Substitutions in a nanobody against a bacterial retroviral aspartyl protease

The target was a bacterial protein of the retroviral aspartyl protease family, possibly a single domain of it: MPYIPIRLLNNTRLAERVVLVDTSATVNVMPYPLGVELGFTWNDSKAIIPLGGNVRSLAIPISMTGVIGNLDPTELIFAWAGNNIPPLLLGQLNFFQEFHVCFYQNQNYFEIASK

The starting nanobody, numbered sequentially rather than by an antibody scheme, was: EVQLLESGGGLVQAGDSLRLSCAASGRTSSIKGFGWFRQAPGKEREFVAAIRWSDGSTYYADSVKGRFTISRDNAKNTVYLQMNSLKPEDTAIYYCAASRLELNRYSSKPIIYPYWGQGTQVTVSS

In silico complex, binder last:
């Protein structure tokens, strides 16, 4: 599975993680504890994004800066889950919207560049 | 950090017009777009209109094209939704939303808007 290092910044809060790059995910997803670590506060009334699959819950859209390798800092929006079931992952909205991703199937390798 | 306050909702009759306002406050310098969404009882929140802040480009749901107009007042950080020829099907809670992303063809997806107002009720009687 393609995992990459990422730095996530919200105001003065920084988290360094590996993130799953998932071409089948419609949105970026973040587990509950990481959003808390980054300083976000959970409010049920803001949980409007349905998560499918094994998660089966509503998520809160949150915005932060993401930095991948030497690429320019980029604004990312995550569906912040109310539990720790989903992994941290990057999906179509908005990671693939902001980045070109090329897969090299015979090498199990991919490249990422800013758009 | 960014707060949105909707106003202007109410009870009107079919065919009437109504103007909604959304005032943005707080850390608004990073906001690159605003949207209006609505939610009728028992339904999912649906896209109505959006405006890109940098150039004023507008986007509309097919169901409201030609009847609703989104506009802005940059100096007041305020967005408006002029709703004309209202129908009972327009009855919903209308929400203002804001994003730090430049708006594009995905502006209709609620996920791209991390900031939401509390909503204002619009009721259109037949």
């Amino acid at each position: 599975m393609p995992y990459i290092p990422i730095r996530l910044l919200n105001n003065t809060r920084l988290a360094e993680r590996v993130v799953l790059v998932d071409t089948s995910a419609t949105v970026n997803v973040m587990p509950y504890p990481l959003g808390v670590e980054l300083g976000f506060t959970w409010n049920d009334s803001k949980a409007i994004i349905p998560l499918g699959g094994n998660v089966r819950s509503l998520a809160i859209p949150i915005s932060m800066t993401g930095v991948i390798g030497n690429l320019d800092p980029t604004e990312l929006i995550f569906a912040w889950a109310g539990n720790n079931i989903p992994p941290l992952l990057l999906g179509q909205l908005n990671f693939f919207q902001e980045f070109h991703v090329c897969f090299y199937q015979n090498q199990n390798y991919f490249e990422i560049a800013s758009k | 950090e960014v707060q949105l306050l909707e106003s202007g909702g109410g009870l009107v009759q079919a065919g009437d017009s109504l103007r909604l306002s959304c005032a943005a406050s707080g850390r608004t310098s990073s906001i690159k777009g605003f949207g209006w969404f609505r939610q009728a009882p028992g339904k999912e929140r649906e896209f109505v209109a959006a405006i890109r802040w940098s150039d004023g480009s507008t986007y509309y749901a097919d169901s409201v094209k030609g009847r609703f107009t989104i506009s802005r007042d940059n100096a007041k950080n305020t967005v408006y939704l002029q709703m004309n020829s209202l129908k009972p099907e327009d009855t919903a809670i209308y929400y203002c939303a804001a994003s730090r992303l430049e708006l594009n063809r995905y502006s209709s997806k609620p996920i791209i808007y991390p900031y939401w107002g509390q909503g204002t009720q619009v009721t259109v009687s037949s």

All structures and effects on binding described here were computed by a predictive model, and none was measured.

The starting design served as the template, the best design so far, and the first trial introduced P114→L in CDR3. With this substitution, binding was predicted to weaken. The proline had rested against I62 and S63 in a strand of the target, whereas the leucine variant could not be placed on the target with confidence. Leucine is bulkier and leaves the backbone freer, and either property may have disturbed the fit.

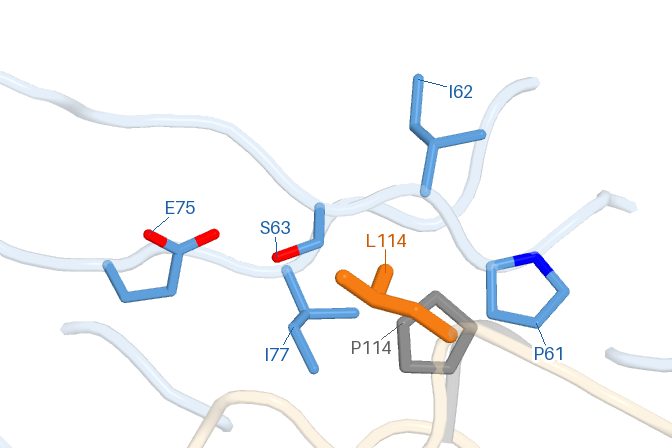
P114→L laid onto the template's pose near target I62, S63 and I77, with the old side chain gray, the new one orange and the target's residues blue. These views use one predicted model apiece and draw its polar contacts as dashes; the description keeps to bonds found in a majority of the models.

Once Y106→R and Y113→R were introduced together into CDR3, the modelled interaction weakened. Y106 had lain against target L93 and Q97, while Y113 only grazed target P61. The variant had no reliable pose. Trading aromatic rings for flexible, positively charged chains may have suited these uncharged partners poorly, but the effects of the two substitutions could not be separated.

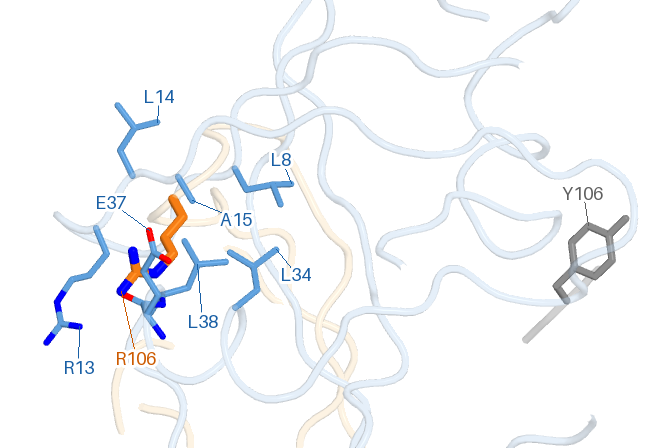
Y106→R laid onto the template's pose, with target residues including R13, L14, L34 and E37.

The next variant built from the template carried Y106→L and P114→L, and it was the weaker predicted binder. The tyrosine's contacts with target L93 and Q97 and the proline's with I62 and S63 gave way to an uncertain placement. Since P114→L had been unfavorable alone, this said little about leucine at 106.

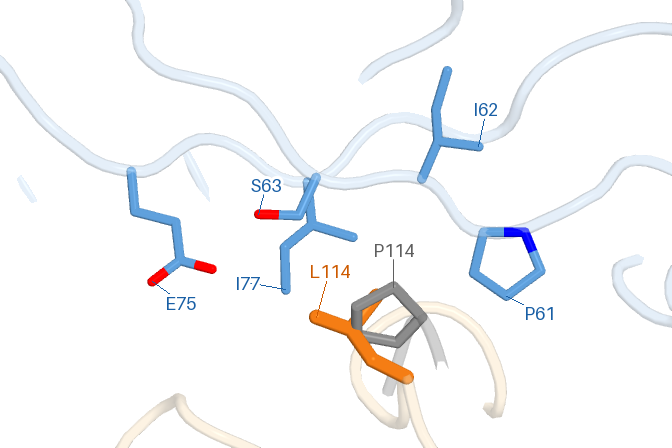
P114→L with target P61, I62, S63, E75 and I77.

For R100→Q with P114→A, the model indicated impaired binding. R100, also in CDR3, had leaned on target E75 and formed a salt bridge with it. Glutamine cannot supply that charge, and alanine lacks the ring that P114 set against target I62 and S63. No dependable pose emerged, and either substitution could have been responsible.

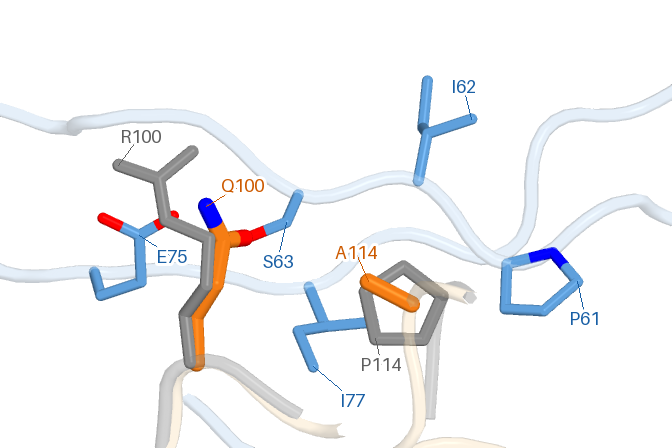
P114→A and R100→Q laid onto the template's pose near target I62, S63, E75 and I77.

Adding R100→L alone was expected to make binding weaker. Leucine kept some of arginine's hydrocarbon bulk but could not pair with the carboxylate of target E75, and the model could not settle on a binding mode. Presumably the leucine offered nothing to make up for the lost salt bridge.

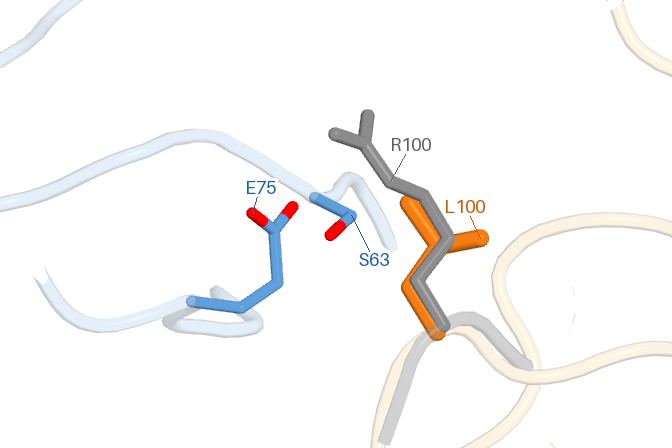
R100→L beside target S63 and E75.

If N104→D and Y113→R were both introduced into CDR3, binding was predicted to weaken. The original residues were peripheral, with N104 just brushing target Q97 and Y113 just brushing P61, yet the variant's position on the target became uncertain. Such light contacts did not explain the result. The new charges might have altered the loop's own conformation.

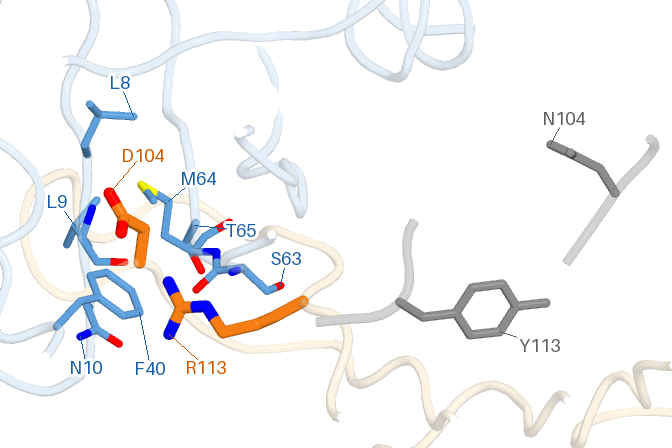
Y113→R and N104→D laid onto the template's pose, with target residues including L9, F40, S63 and M64.

Once L101→F was introduced, the computed interaction weakened. This CDR3 leucine had nestled against target E75, I77 and N94, where a strand and a loop came together. Phenylalanine is also hydrophobic, but the variant could not be docked convincingly. The likely inference was that the site cared about shape, and that a broad, rigid ring fitted less well than a smaller branched chain.

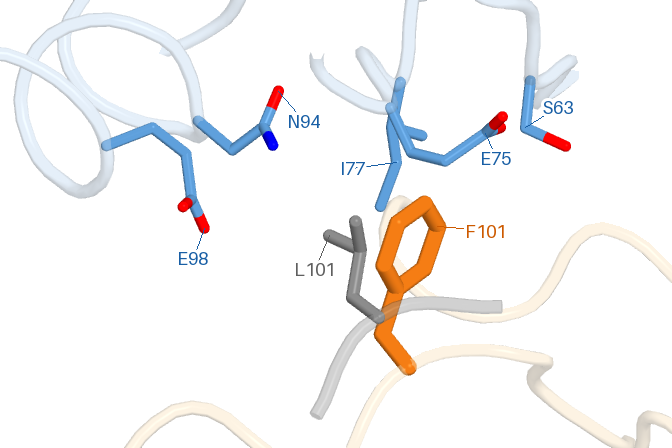
L101→F among target S63, E75, I77, N94 and E98.

The Y106→N variant was a weaker predicted binder than the template. This trial isolated position 106, where the tyrosine had covered target L93 and Q97, and it left no trustworthy pose. A short polar amide probably could not replace the surface that the ring provided in this particular template.

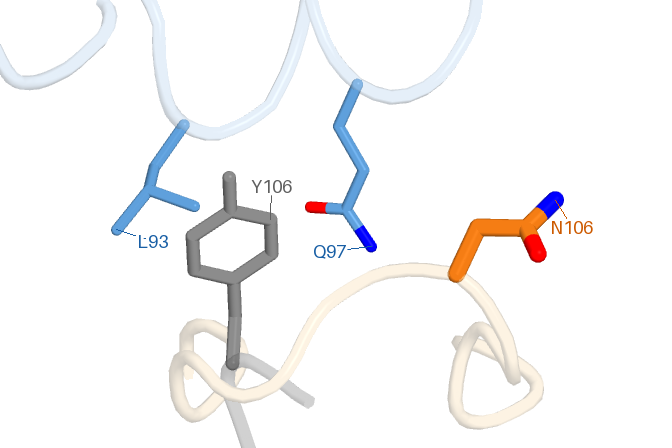
Y106→N laid onto the template's pose beside target L93 and Q97.

The model's verdict on R100→S was impaired binding. Serine is neutral and much shorter than arginine, so it could reproduce neither the salt bridge nor the extended contact with target E75. The complex was too uncertain to show whether its hydroxyl found any other partner.

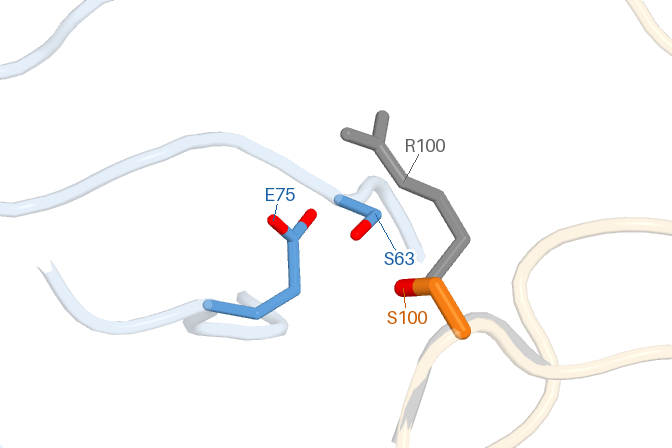
R100→S laid onto the template's pose near target S63 and E75.

Adding I111→P was expected to make binding weaker. This CDR3 isoleucine had sat in a hydrophobic patch formed by target V27, I49, P61, I77 and A79, and the proline variant had no well-defined pose. Proline reaches less far and restricts the backbone, so it may have left the patch underfilled, bent the loop away from it, or both.

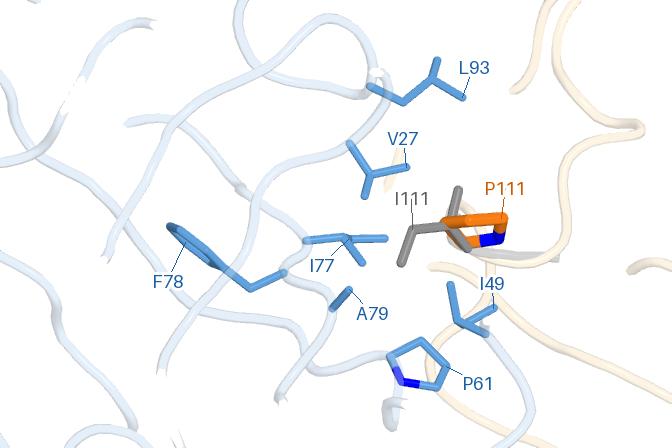
I111→P laid onto the template's pose among target V27, I49, P61, I77 and A79.

If R100→N was introduced, binding was predicted to weaken. Asparagine can donate hydrogen bonds, but it has neither the reach nor the charge with which arginine engaged target E75, and the placement was unreliable. As with serine, polarity alone did not seem to compensate.

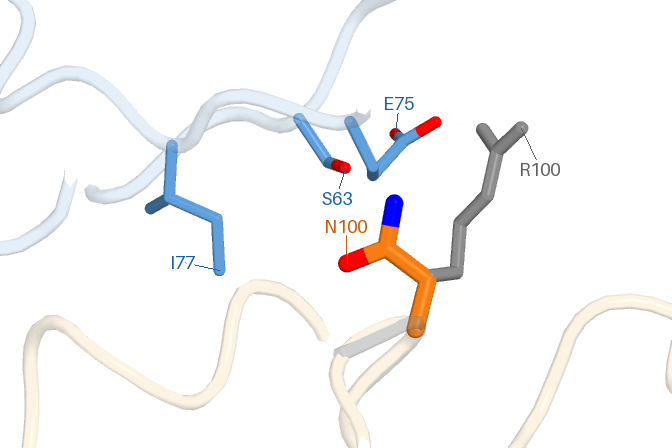
R100→N laid onto the template's pose near target S63, E75 and I77.

Once R100→A and I111→P were combined, the modelled interaction weakened. The pair removed both the arginine that bridged to target E75 and the isoleucine seated in the patch around V27 and I49, and no credible pose remained. I111→P had already been unfavorable by itself, so alanine's share was unknown.

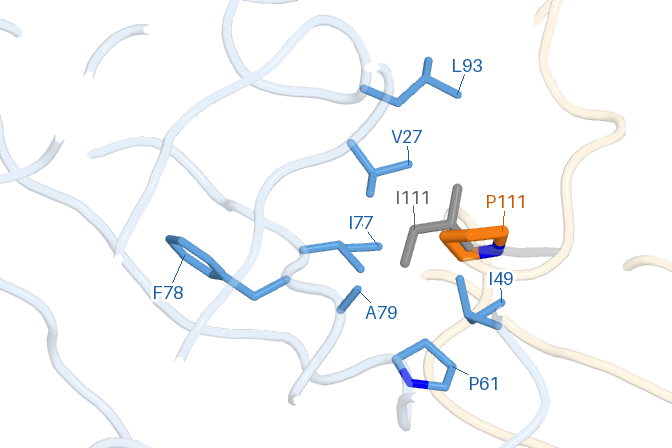
I111→P laid onto the template's pose with target V27, I49, P61, I77, A79 and L93.

The K109→E variant was the stronger predicted binder, and it became the template. The lysine, in CDR3, had lain against L93 in a target loop, and the glutamate did the same, as either can through its methylene groups. With the partner unchanged and no new salt bridge, the contacts did not explain the gain. Reversing the charge may have helped the loop's conformation or the broader electrostatics.

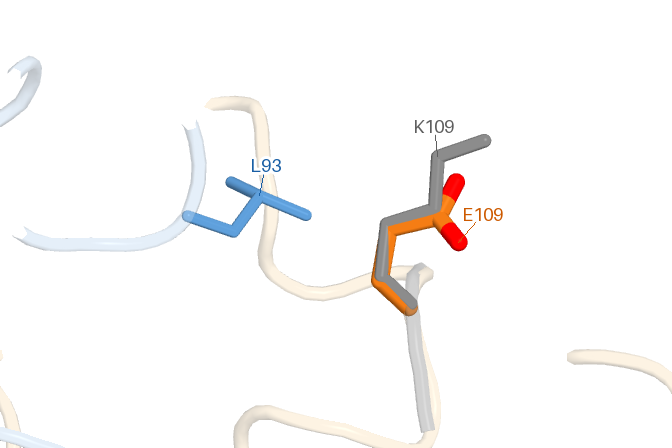
K109→E against target L93.

For R100→P, made on the template carrying E109, the model indicated greatly improved binding. The salt bridge disappeared, but the proline stayed against target E75 and also reached I77. Nearby, the binder's P114 gained contact with I77 while its I111 lost it. The salt bridge was therefore dispensable, at least in this background. Proline plausibly repaid the loss by stiffening CDR3 and fitting its compact ring against the target strand, which leucine, serine and asparagine could not do in the same way. The substitution was carried forward.

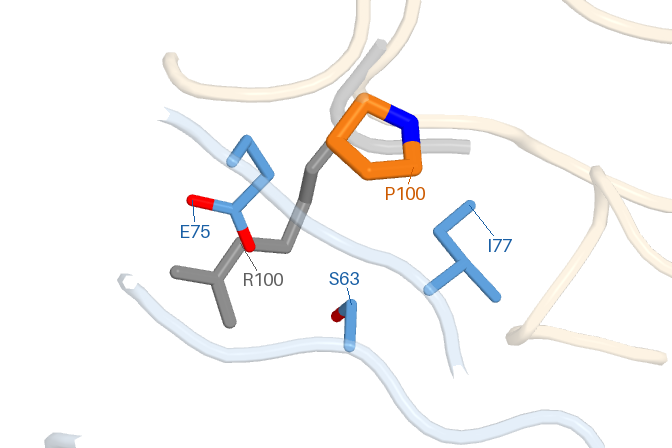
R100→P beside target S63, E75 and I77.

Adding P100→L to this new template was expected to make binding much weaker. Leucine still touched target E75 but not I77, and the neighboring rearrangement reversed, with the binder's I111 regaining I77 and its P114 losing it. Because E109 was present in both designs, the comparison suggested that proline's ring and backbone constraint mattered more than simply having a nonpolar residue here. P100 stayed.

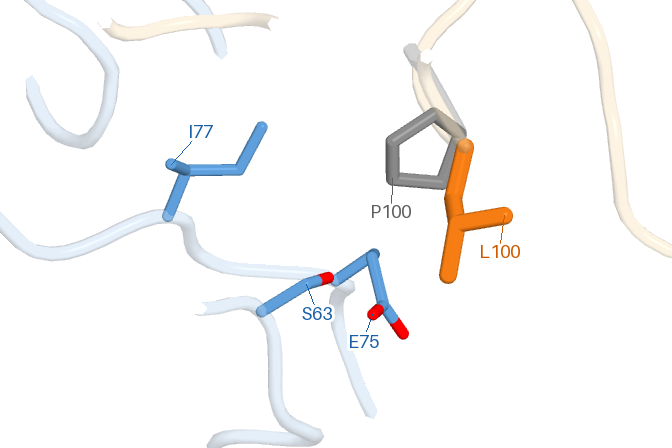
P100→L beside target S63, E75 and I77.

If Y106→H and S108→R were introduced together into CDR3, binding was predicted to improve, and both entered the template. By this stage Y106 no longer held a steady contact with the target, and neither did S108 or either replacement. That may be why the tyrosine could now be exchanged when earlier replacements had fared poorly. The contacts did not account for the gain, which could have come through loop shape or charge, and neither substitution could be credited alone.

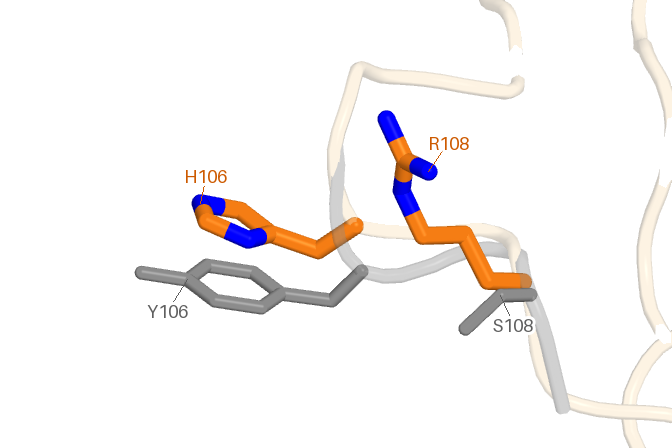
Y106→H and S108→R, with no target residue close enough to be drawn.

Once N104→L was introduced, the computed interaction weakened, and the template kept its asparagine. Neither residue made a lasting contact with the target, although the binder's H106 came to rest against target L93 in the variant. That added contact brought no net benefit. Leucine may have been awkward at an exposed position, or may have shifted the loop.

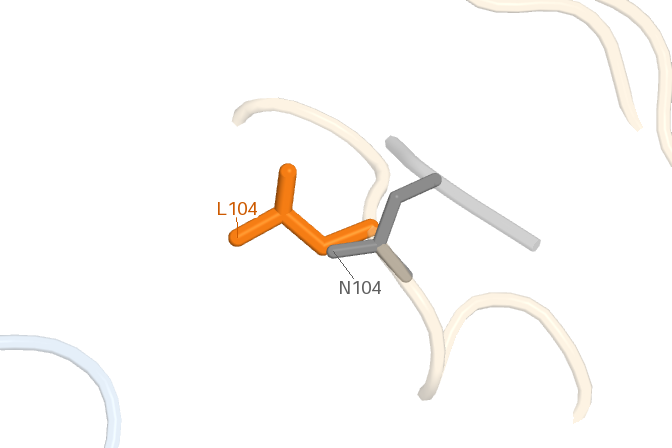
N104→L, with no target residue near enough to be shown.

The P110→A variant was predicted to be about as strong a binder as the template, which was left unchanged. This CDR3 proline had skimmed target I48, I49 and P61, and alanine kept the light contact with I48 and I49. Neither the ring nor its glancing contact with P61 appeared to contribute much.

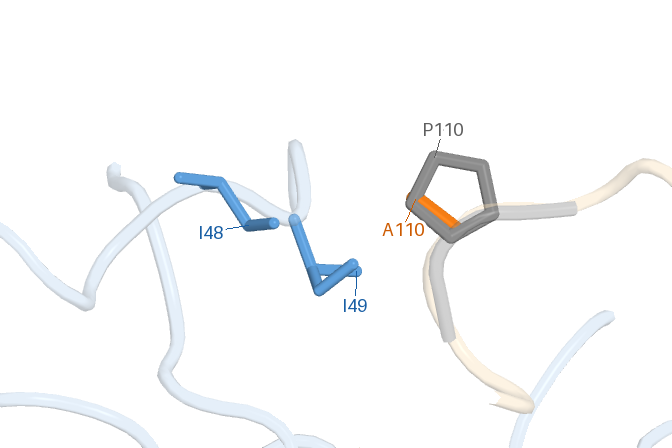
P110→A next to target I48 and I49.

The best design overall carried R100→P, Y106→H, S108→R and K109→E. Its predicted binding was far better than that of the starting nanobody, although the modelled interface was only moderately confident. Its sequence was: EVQLLESGGGLVQAGDSLRLSCAASGRTSSIKGFGWFRQAPGKEREFVAAIRWSDGSTYYADSVKGRFTISRDNAKNTVYLQMNSLKPEDTAIYYCAASPLELNRHSREPIIYPYWGQGTQVTVSS

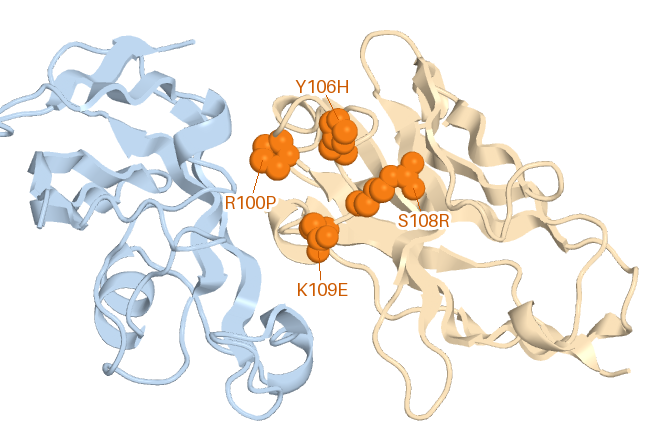
The whole final complex, with the target pale blue, the binder pale orange and the side chains that differ from the start as orange spheres.

The predictions favored a binder that laid a well-shaped CDR3 across the target's largely hydrophobic strands and adjoining loops. At binder position 111 they favored a branched aliphatic side chain, the isoleucine that ended up against target V27, I49, P61, A79 and L93. At 101 they preferred leucine to an aromatic ring against E75, I77 and N94. They favored compact, rigid prolines at 100, against E75 and I77, and at 114, against I62, S63 and I77, with proline at 100 preferred even to a salt-bridging arginine. Glutamate was preferred to lysine at 109 beside L93, and H106 with R108 was favored as a pair, for reasons the contacts left open.

Around this core, the binder's framework residues R45 and W116 lay against target I48, while its R27 in CDR1 and Y115 in CDR3 formed hydrogen bonds with target N11 and S63, respectively. None of these binder positions was varied, so their importance was untested. The predictions argued against leucine at 100, 104 or 114, phenylalanine at 101 and, in the starting background, serine or asparagine at 100 and asparagine at 106. They also argued against proline as a general remedy, since it was strongly favored at 100, unfavorable at 111 and replaceable by alanine at 110.